A glutamate on a helix of chorismate mutase from Pseudomonadota forms a hydrogen-bonding hub at the site studied here, with an arginine flanking it on either side. The binder is a nanobody whose loops, CDR1 to CDR3, lie across this surface. All structures and binding outcomes here are computational predictions, computed rather than measured.

Target sequence: MTATPHPLPLCTSLDEVRQHIDRIDCQLVALIAERGGYVAQAAGFKRSADDVAAPQRVAQVLDKVRTLAQQQGASPEVVEAVWRAMIEAFIREEHAQWQAQGSQA

Starting nanobody: QVQLQESGGGSVQAGGSLRLSCVASGSTDNIMLMDWYRQAPGKQRELVAGIGASGSIEYGDFVKGRFTISRDNAKNTVYLQMDSLKPEDTAVYYCAALDITRSGKAYEYWGHGTQVTVSS

Predicted complex (target, then binder):
């Protein structure tokens, strides 16, 4: 079993490279927004038991994305670093949302 | 293995200040979050302030600018500067760390707590 490199067009300039990266960044932001929406829904379902389950869920997600990186020919180290930062940001946002809901009661 | 040691608690009059410290030791390279929580008698534990490995910072709503969290990476120490203290801030303050290892295991570490008492 071998990971197949992504077949990328050969760019002829730095501007062409940047155009492809910019296109991909638009797609990534859209997916991050969608992910954030589902993370917010999950917080609503699991308030009473979340402390114990949430750390194990974070660990599961990081393990899954490392595996996906290997399967897709990406660096597991790069992907894990990105997901750690993204999960940290979402944990902070989720907690802020939880506090806002509690203060409205 | 991570060990957390709080210090800096004590008694102070309302309007006073205290500075809490949390020193982390052991295998600290994979700590994702270091947070301060507090628990008063008869109340649920609540987040006071948190600082993440990426530098993200969060405060509980009740803080309202009175507390400041900071970190000294060279000393593996997180500080909580508490100003304009109120009797309602009386609680045991706990340092907590979320450690996510490269092997995919999650660990939550807690210090023993330090008492903060604010008299009116």
């Amino acid at each position: 079993m071998t990971a197949t490199p992504h077949p990328l067009p050969l760019c002829t300039s730095l501007d062409e490279v940047r155009q492809h990266i910019d296109r991909i960044d638009c797609q990534l932001v859209a997916l991050i927004a969608e992910r954030g929406g589902y993370v917010a829904q999950a917080a609503g379902f699991k308030r009473s038991a979340d402390d114990v389950a949430a750390p194990q869920r974070v660990a599961q997600v990081l393990d899954k994305v490392r595996t996906l990186a290997q399967q897709q020919g990406a660096s597991p180290e790069v992907v894990e670093a990105v997901w750690r930062a993204m999960i940290e940001a979402f944990i902070r946002e989720e907690h802020a949302q939880w506090q806002a809901q509690g203060s409205q009661a | 293995q991570v060990q957390l040691q709080e210090s800096g608690g004590g008694s102070v009059q309302a309007g006073g200040s205290l500075r809490l410290s949390c020193v982390a030791s052991g295998s600290t390279d994979n700590i994702m979050l270091m947070d301060w929580y507090r628990q008063a008698p008869g109340k649920q534990r609540e987040l006071v302030a948190g600082i993440g490995a990426s530098g993200s910072i969060e405060y509980g709503d009740f803080v309202k600018g009175r507390f400041t969290i900071s970190r000294d990476n060279a000393k593996n120490t997180v500080y909580l500067q508490m100003d304009s203290l109120k009797p309602e801030d009386t609680a045991v303050y706990y340092c907590a760390a979320l450690d996510i290892t490269r092997s995919g295991k999650a660990y939550e570490y807690w210090g023993h707590g330090t008492q903060v008492t604010v008299s009116s």

Numbering runs sequentially along each chain and follows no antibody scheme. Each variant carries substitutions in the nanobody and is compared with the reference, the best design so far.

## Variant 1: position 53

The substitution p.Ala53Ser adds a hydroxyl to a CDR2 residue whose backbone hydrogen-bonds to target Glu88. The variant ranks worse than the starting design. It yields no reliable pose, so the contacts offer no explanation.

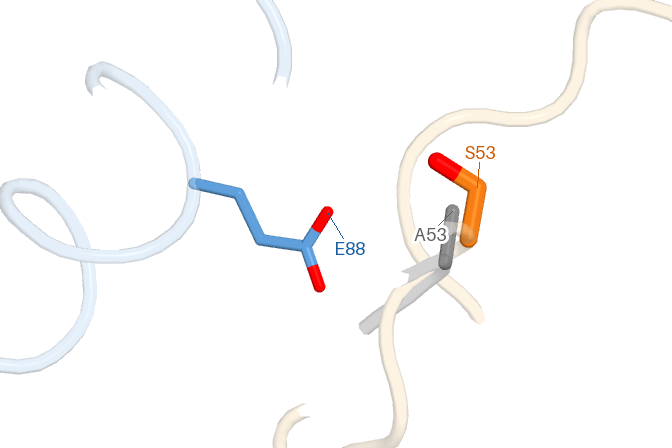
The p.Ala53Ser substitution beside Glu88, with the old side chain gray, the new one orange and target residues blue. Each close-up shows one of several predicted models, with close polar atoms joined by dashes; the text follows the consensus of the predictions, so the two can differ.

## Variant 2: position 50

In p.Gly50Phe, an aromatic ring is added to a CDR2 glycine that grazes target Arg92. Predicted binding is weaker. The model cannot place the nanobody with confidence, perhaps because the rigid ring fits poorly here.

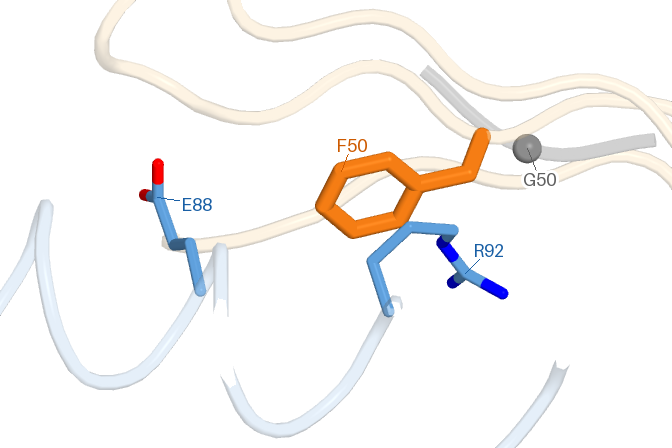
The p.Gly50Phe substitution with target Glu88 and Arg92.

## Variant 3: all three loops

The combination p.Met32Asp + p.Leu33Asn + p.Ala53Asn + p.Gly104Ile spans the loops. Met32 rests against target Val58, Arg84 and Ile87, and Leu33 against target Glu88 and Ile91. Ala53 bonds to target Glu88, while Gly104 skims target Ala59.

This variant scores below the reference and has no dependable pose. Polar groups may suit the hydrophobic patch under CDR1 poorly, but no substitution can be singled out.

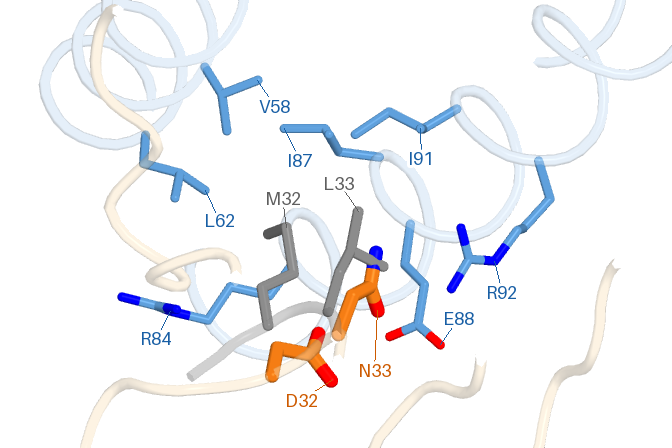
The p.Met32Asp and p.Leu33Asn substitutions, overlaid on the reference pose, near target Val58, Arg84, Ile87, Glu88 and Ile91.

## Variant 4: positions 33, 35, 59 and 98

Next comes p.Leu33Ile + p.Asp35Glu + p.Tyr59Leu + p.Leu98Phe. Leu33 lies on target Glu88 and Ile91, Asp35 forms a salt bridge with target Arg92, Tyr59 brushes target Gln99, and Leu98 covers target Pro55.

The design is predicted to bind more weakly, and its placement is uncertain. Charge and hydrophobic character are largely preserved, so altered shape may be responsible.

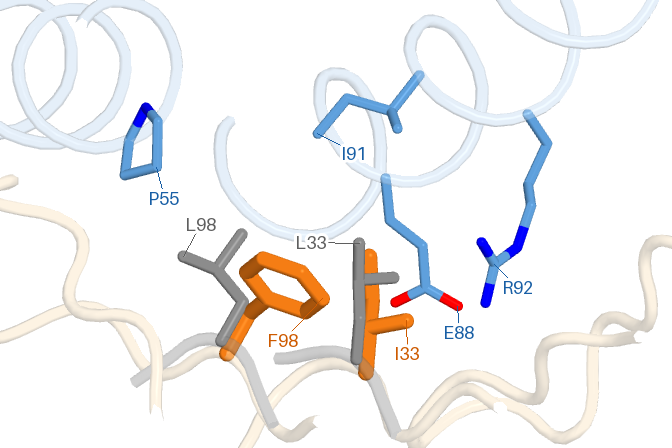
The p.Leu33Ile and p.Leu98Phe substitutions, overlaid on the reference pose, with target Pro55, Glu88, Ile91 and Arg92.

## Variant 5: positions 30, 32, 54 and 100

In p.Asn30Asp + p.Met32Leu + p.Ser54Phe + p.Ile100Val, the outgoing Asn30 only just reaches target Arg84, and Met32 meets target Val58, Arg84 and Ile87. Ser54 hydrogen-bonds to target Glu88. Ile100 contacts target Val58, Ala59, Leu62 and Arg84.

Predicted binding is stronger, and this variant becomes the reference. Phe54 spreads over target Arg84, Ala85 and Glu88 while keeping the backbone bond to Glu88. Asp30 gains a backbone hydrogen bond with target Arg84, and Leu32 packs against target Glu88. Val100 retains target Val58, Leu62 and the backbone bond to Arg84, and the nanobody's Ser56 now reaches target Arg92. The ring plausibly buries more helix surface, although the credit belongs to the set.

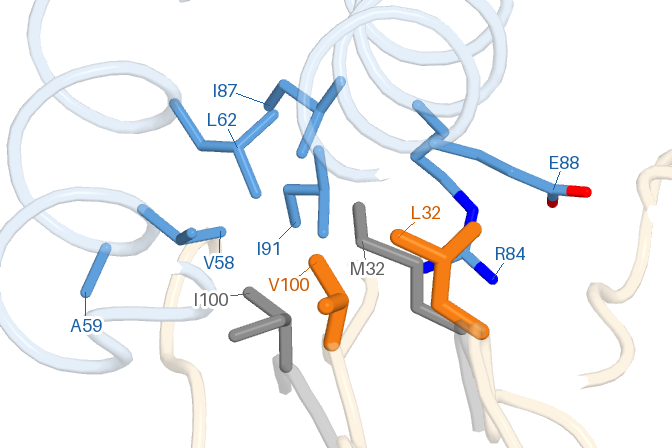
The p.Ile100Val and p.Met32Leu substitutions among target Val58, Ala59, Leu62, Arg84, Ile87 and Glu88.

## Variant 6: position 35 and CDR2

The set p.Asp35Glu + p.Gly52Tyr + p.Phe54Ala + p.Ser56Pro alters Asp35, the salt-bridge partner of target Arg92, and Gly52, which lightly touches target Glu88 and Arg92. It also replaces Phe54, lying over target Arg84, Ala85 and Glu88, and Ser56, hydrogen-bonded to target Glu88 and Arg92.

The result ranks far worse, with no credible pose. Proline lacks both a hydroxyl and a backbone NH, alanine covers little surface, and tyrosine may crowd the loop. Any of these could contribute.

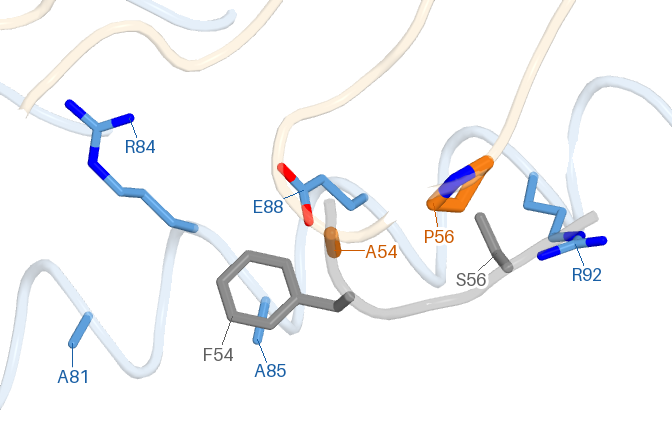
The p.Ser56Pro and p.Phe54Ala substitutions with target Arg84, Ala85, Glu88 and Arg92.

## Variant 7: position 98

With p.Leu98Asn, an amide replaces the CDR3 leucine that rests on target Pro55. Predicted binding is much weaker, and no reliable complex emerges. A proline ring offers a nonpolar surface, which probably cannot compensate an amide for the water it sheds.

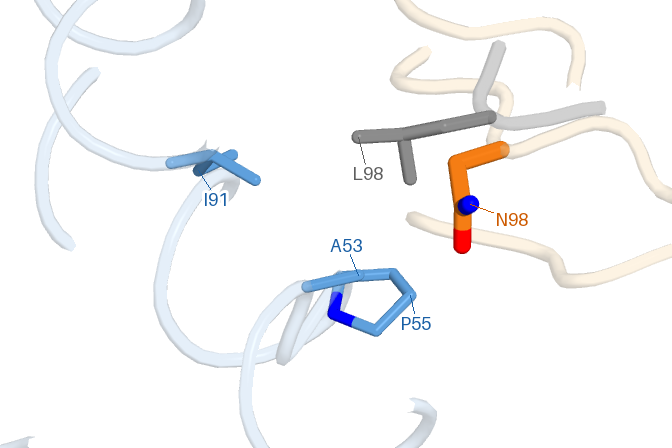
The p.Leu98Asn substitution with target Ala53, Pro55 and Ile91.

## Variant 8: position 104

The substitution p.Gly104Met changes a CDR3 glycine in faint contact with target Ala59, Leu62 and Glu80. The variant scores below the reference, without a trustworthy pose. The loop may need glycine's small size or backbone freedom.

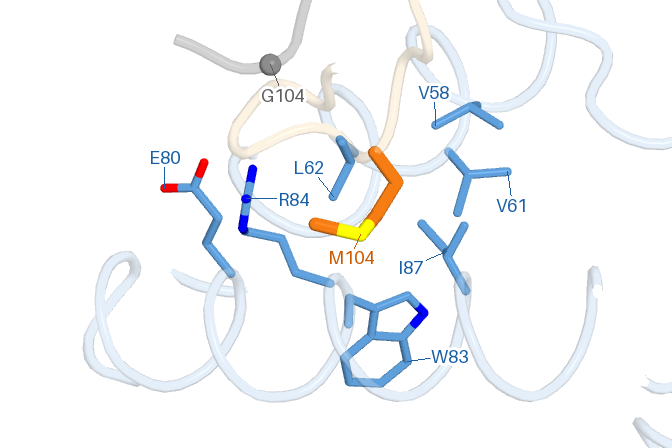
The p.Gly104Met substitution, overlaid on the reference pose, near target Val58, Leu62, Glu80 and Arg84.

## Variant 9: position 58

The nanobody's Glu58 packs against target Arg92 and His95, with a salt bridge to the first and a hydrogen bond to the second; p.Glu58Leu removes its charge. The variant is predicted to bind more tightly and is carried forward.

Leu58 keeps the packing without either polar bond. Exposed salt bridges often contribute little once desolvation is paid for, so covering the arginine's carbon chain and the histidine ring may be worth more.

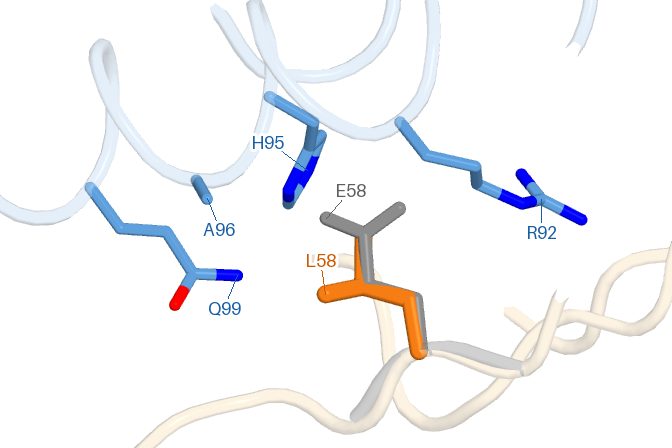
The p.Glu58Leu substitution with target Arg92, His95, Ala96 and Gln99.

## Variant 10: position 54

In p.Phe54Val, a short branched side chain replaces the ring lying over target Arg84, Ala85 and Glu88. Predicted binding is far weaker, and the pose becomes uncertain. Hydrophobicity alone seems insufficient, probably because valine cannot span the same surface.

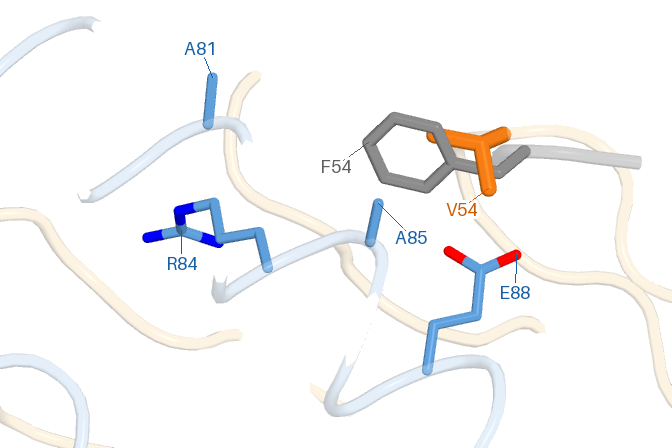
The p.Phe54Val substitution with target Ala81, Arg84, Ala85 and Glu88.

## Variant 11: position 50

The substitution p.Gly50Leu returns to the glycine at the edge of target Arg92. This design ranks better and becomes the reference.

Leu50 packs against target Arg92 and His95, Ile57 gains a backbone hydrogen bond with target Arg92, and Leu58 reaches target Ala96. Meanwhile Asp35 loses its salt bridge, and Leu33 its packing on target Glu88 and Arg92. Leucine appears to fill a space that phenylalanine may be too bulky for, although phenylalanine was tried in an earlier background.

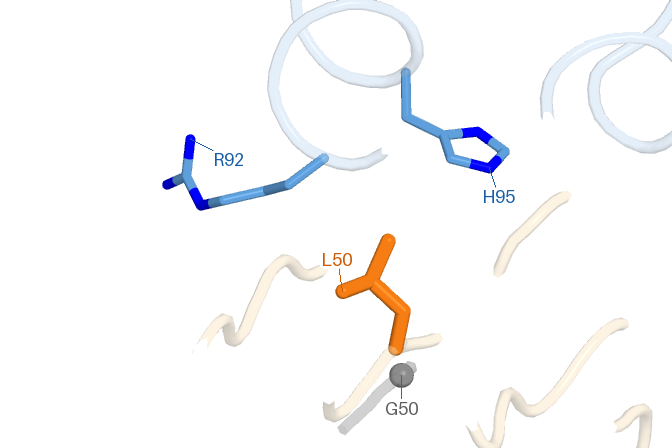
The p.Gly50Leu substitution with target Arg92 and His95.

## Variant 12: position 58

With p.Leu58Asp, an acid replaces the leucine touching target Arg92, His95 and Ala96. The variant scores far below the reference.

Asp58 makes a salt bridge with target Arg92 and a hydrogen bond with His95, but no longer packs on His95 or Ala96. Elsewhere, Tyr37 loses target Ala49 and Asp50, and Ala106 loses target Val58. Both acids trail leucine, suggesting that nonpolar coverage matters more here than charge pairing.

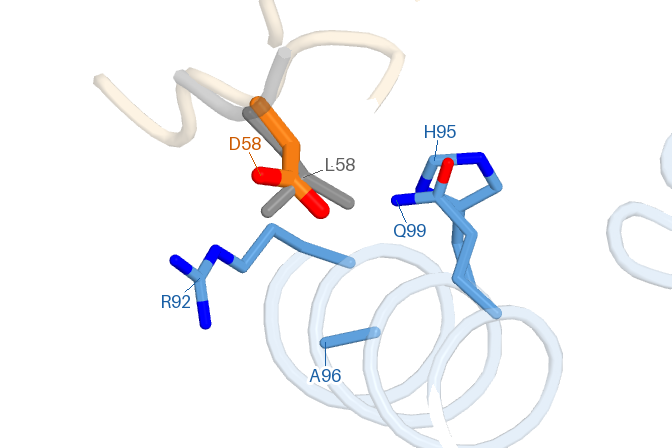
The p.Leu58Asp substitution with target Arg92, His95, Ala96 and Gln99.

## Variant 13: position 108

The substitution p.Glu108Asp shortens a CDR3 acid that leans on target Pro55. Predicted binding is essentially unchanged, and the reference stays. Asp108 keeps the same contact, so the acid's length seems unimportant.

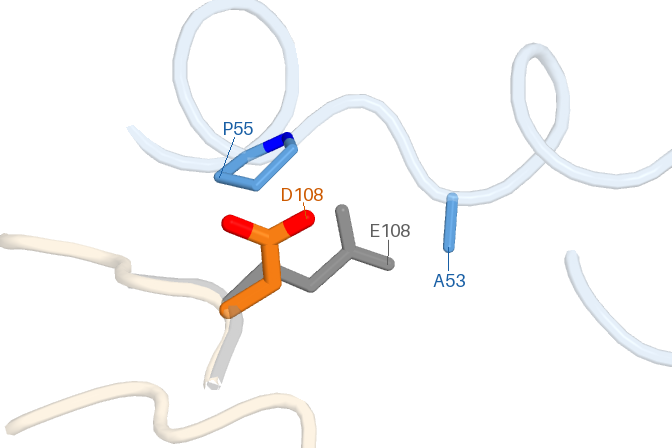
The p.Glu108Asp substitution with target Ala53 and Pro55.

## Variant 14: position 108

In p.Glu108Met, the same glutamate beside target Pro55 becomes an uncharged residue. The design scores above the reference and replaces it.

Met108 itself only grazes target Ala53 and Pro55. Leu33 regains target Glu88 and Arg102 packs against target Arg84, while Tyr37 and Trp110 lose their packing on target Asp50, and Arg45 its salt bridge to it. Removing a charge near a nonpolar patch may help, but these contacts do not clearly explain the gain.

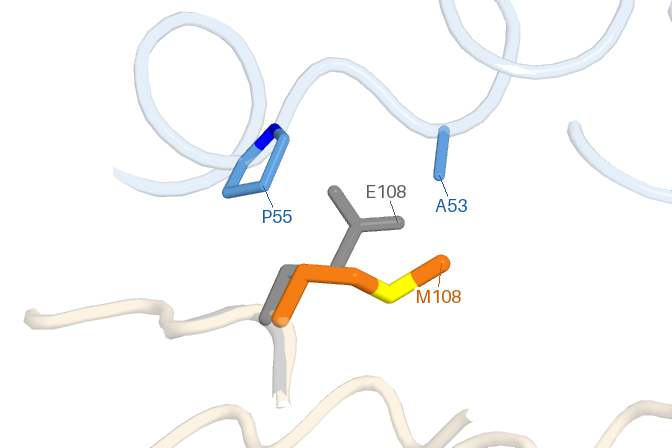
The p.Glu108Met substitution with target Ala53 and Pro55.

## Variant 15: position 52

The substitution p.Gly52Arg puts a long cationic side chain on a glycine in marginal contact with target Glu88. The variant ranks much worse and has no convincing pose. Despite the opposite charge nearby, arginine probably lacks room where CDR2 approaches the helix.

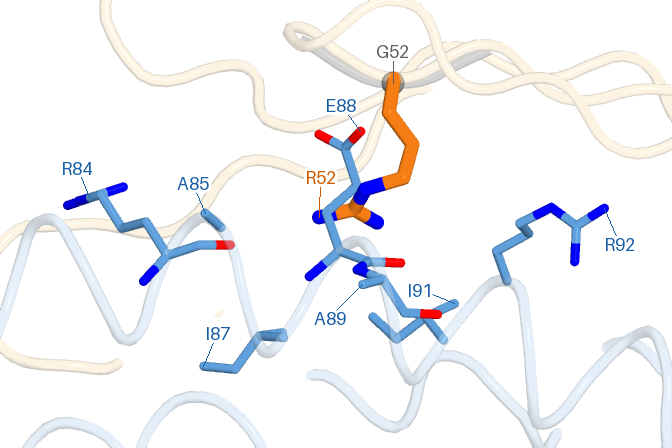
The p.Gly52Arg substitution, overlaid on the reference pose, near target Arg84, Glu88, Ile91 and Arg92.

## Variant 16: position 53

Here p.Ala53Ser is made in the current reference, where Ala53 still bonds through its backbone to target Glu88. It ranks about level and is not retained. Ser53 preserves that bond and adds nothing. The contrast with variant 1 suggests that tolerance of serine depends on the surrounding interface.

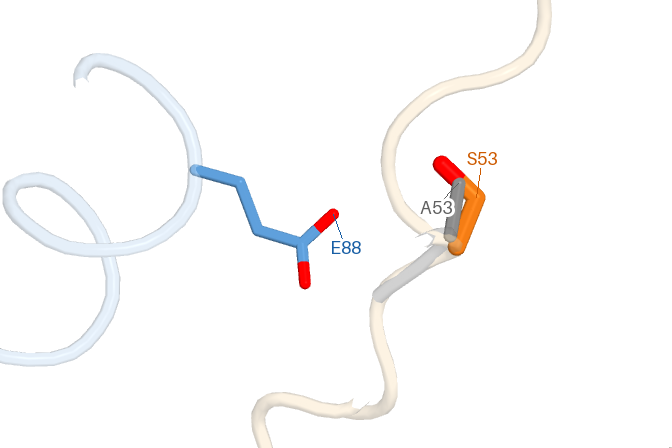
The p.Ala53Ser substitution with target Glu88.

## The resulting design and its site

The best design is variant 14, carrying p.Asn30Asp + p.Met32Leu + p.Gly50Leu + p.Ser54Phe + p.Glu58Leu + p.Ile100Val + p.Glu108Met. It ranks far better than the start, and its modelled interface is confident.

Final nanobody: QVQLQESGGGSVQAGGSLRLSCVASGSTDDILLMDWYRQAPGKQRELVALIGAFGSILYGDFVKGRFTISRDNAKNTVYLQMDSLKPEDTAVYYCAALDVTRSGKAYMYWGHGTQVTVSS

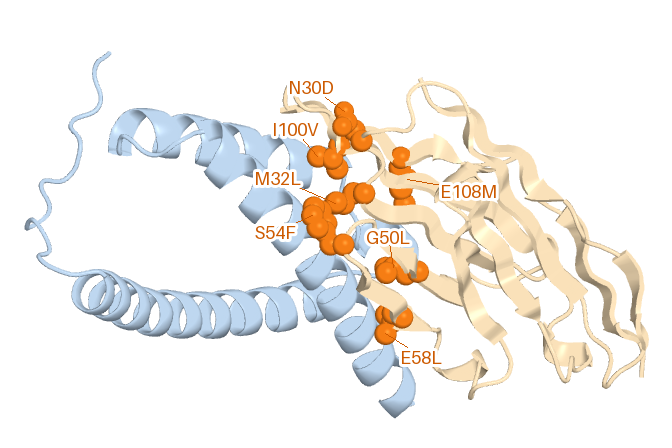
The final complex, with the target pale blue, the nanobody pale orange and side chains differing from the start as orange spheres.

The predictions favor a binder that holds target Glu88 with hydrogen bonds from the CDR2 backbone at positions 53 to 56 and from the Ser56 hydroxyl, then surrounds it with nonpolar packing. Position 54 suits an aromatic ring over target Arg84 and Ala85. Positions 50 and 58 suit leucines against target Arg92 and His95. Leu32 and Leu33 cover target Ile87 and Ile91, Leu98 and Val100 cover target Pro55 and Val58, and methionine outranks an acid at position 108.

The same predictions argue against acids at binder position 58, valine at 54, asparagine at 98, phenylalanine at 50, and large side chains in place of Gly52 or Gly104. Although the site is rich in charged residues, it appears to reward well-fitted hydrophobic side chains more than salt bridges.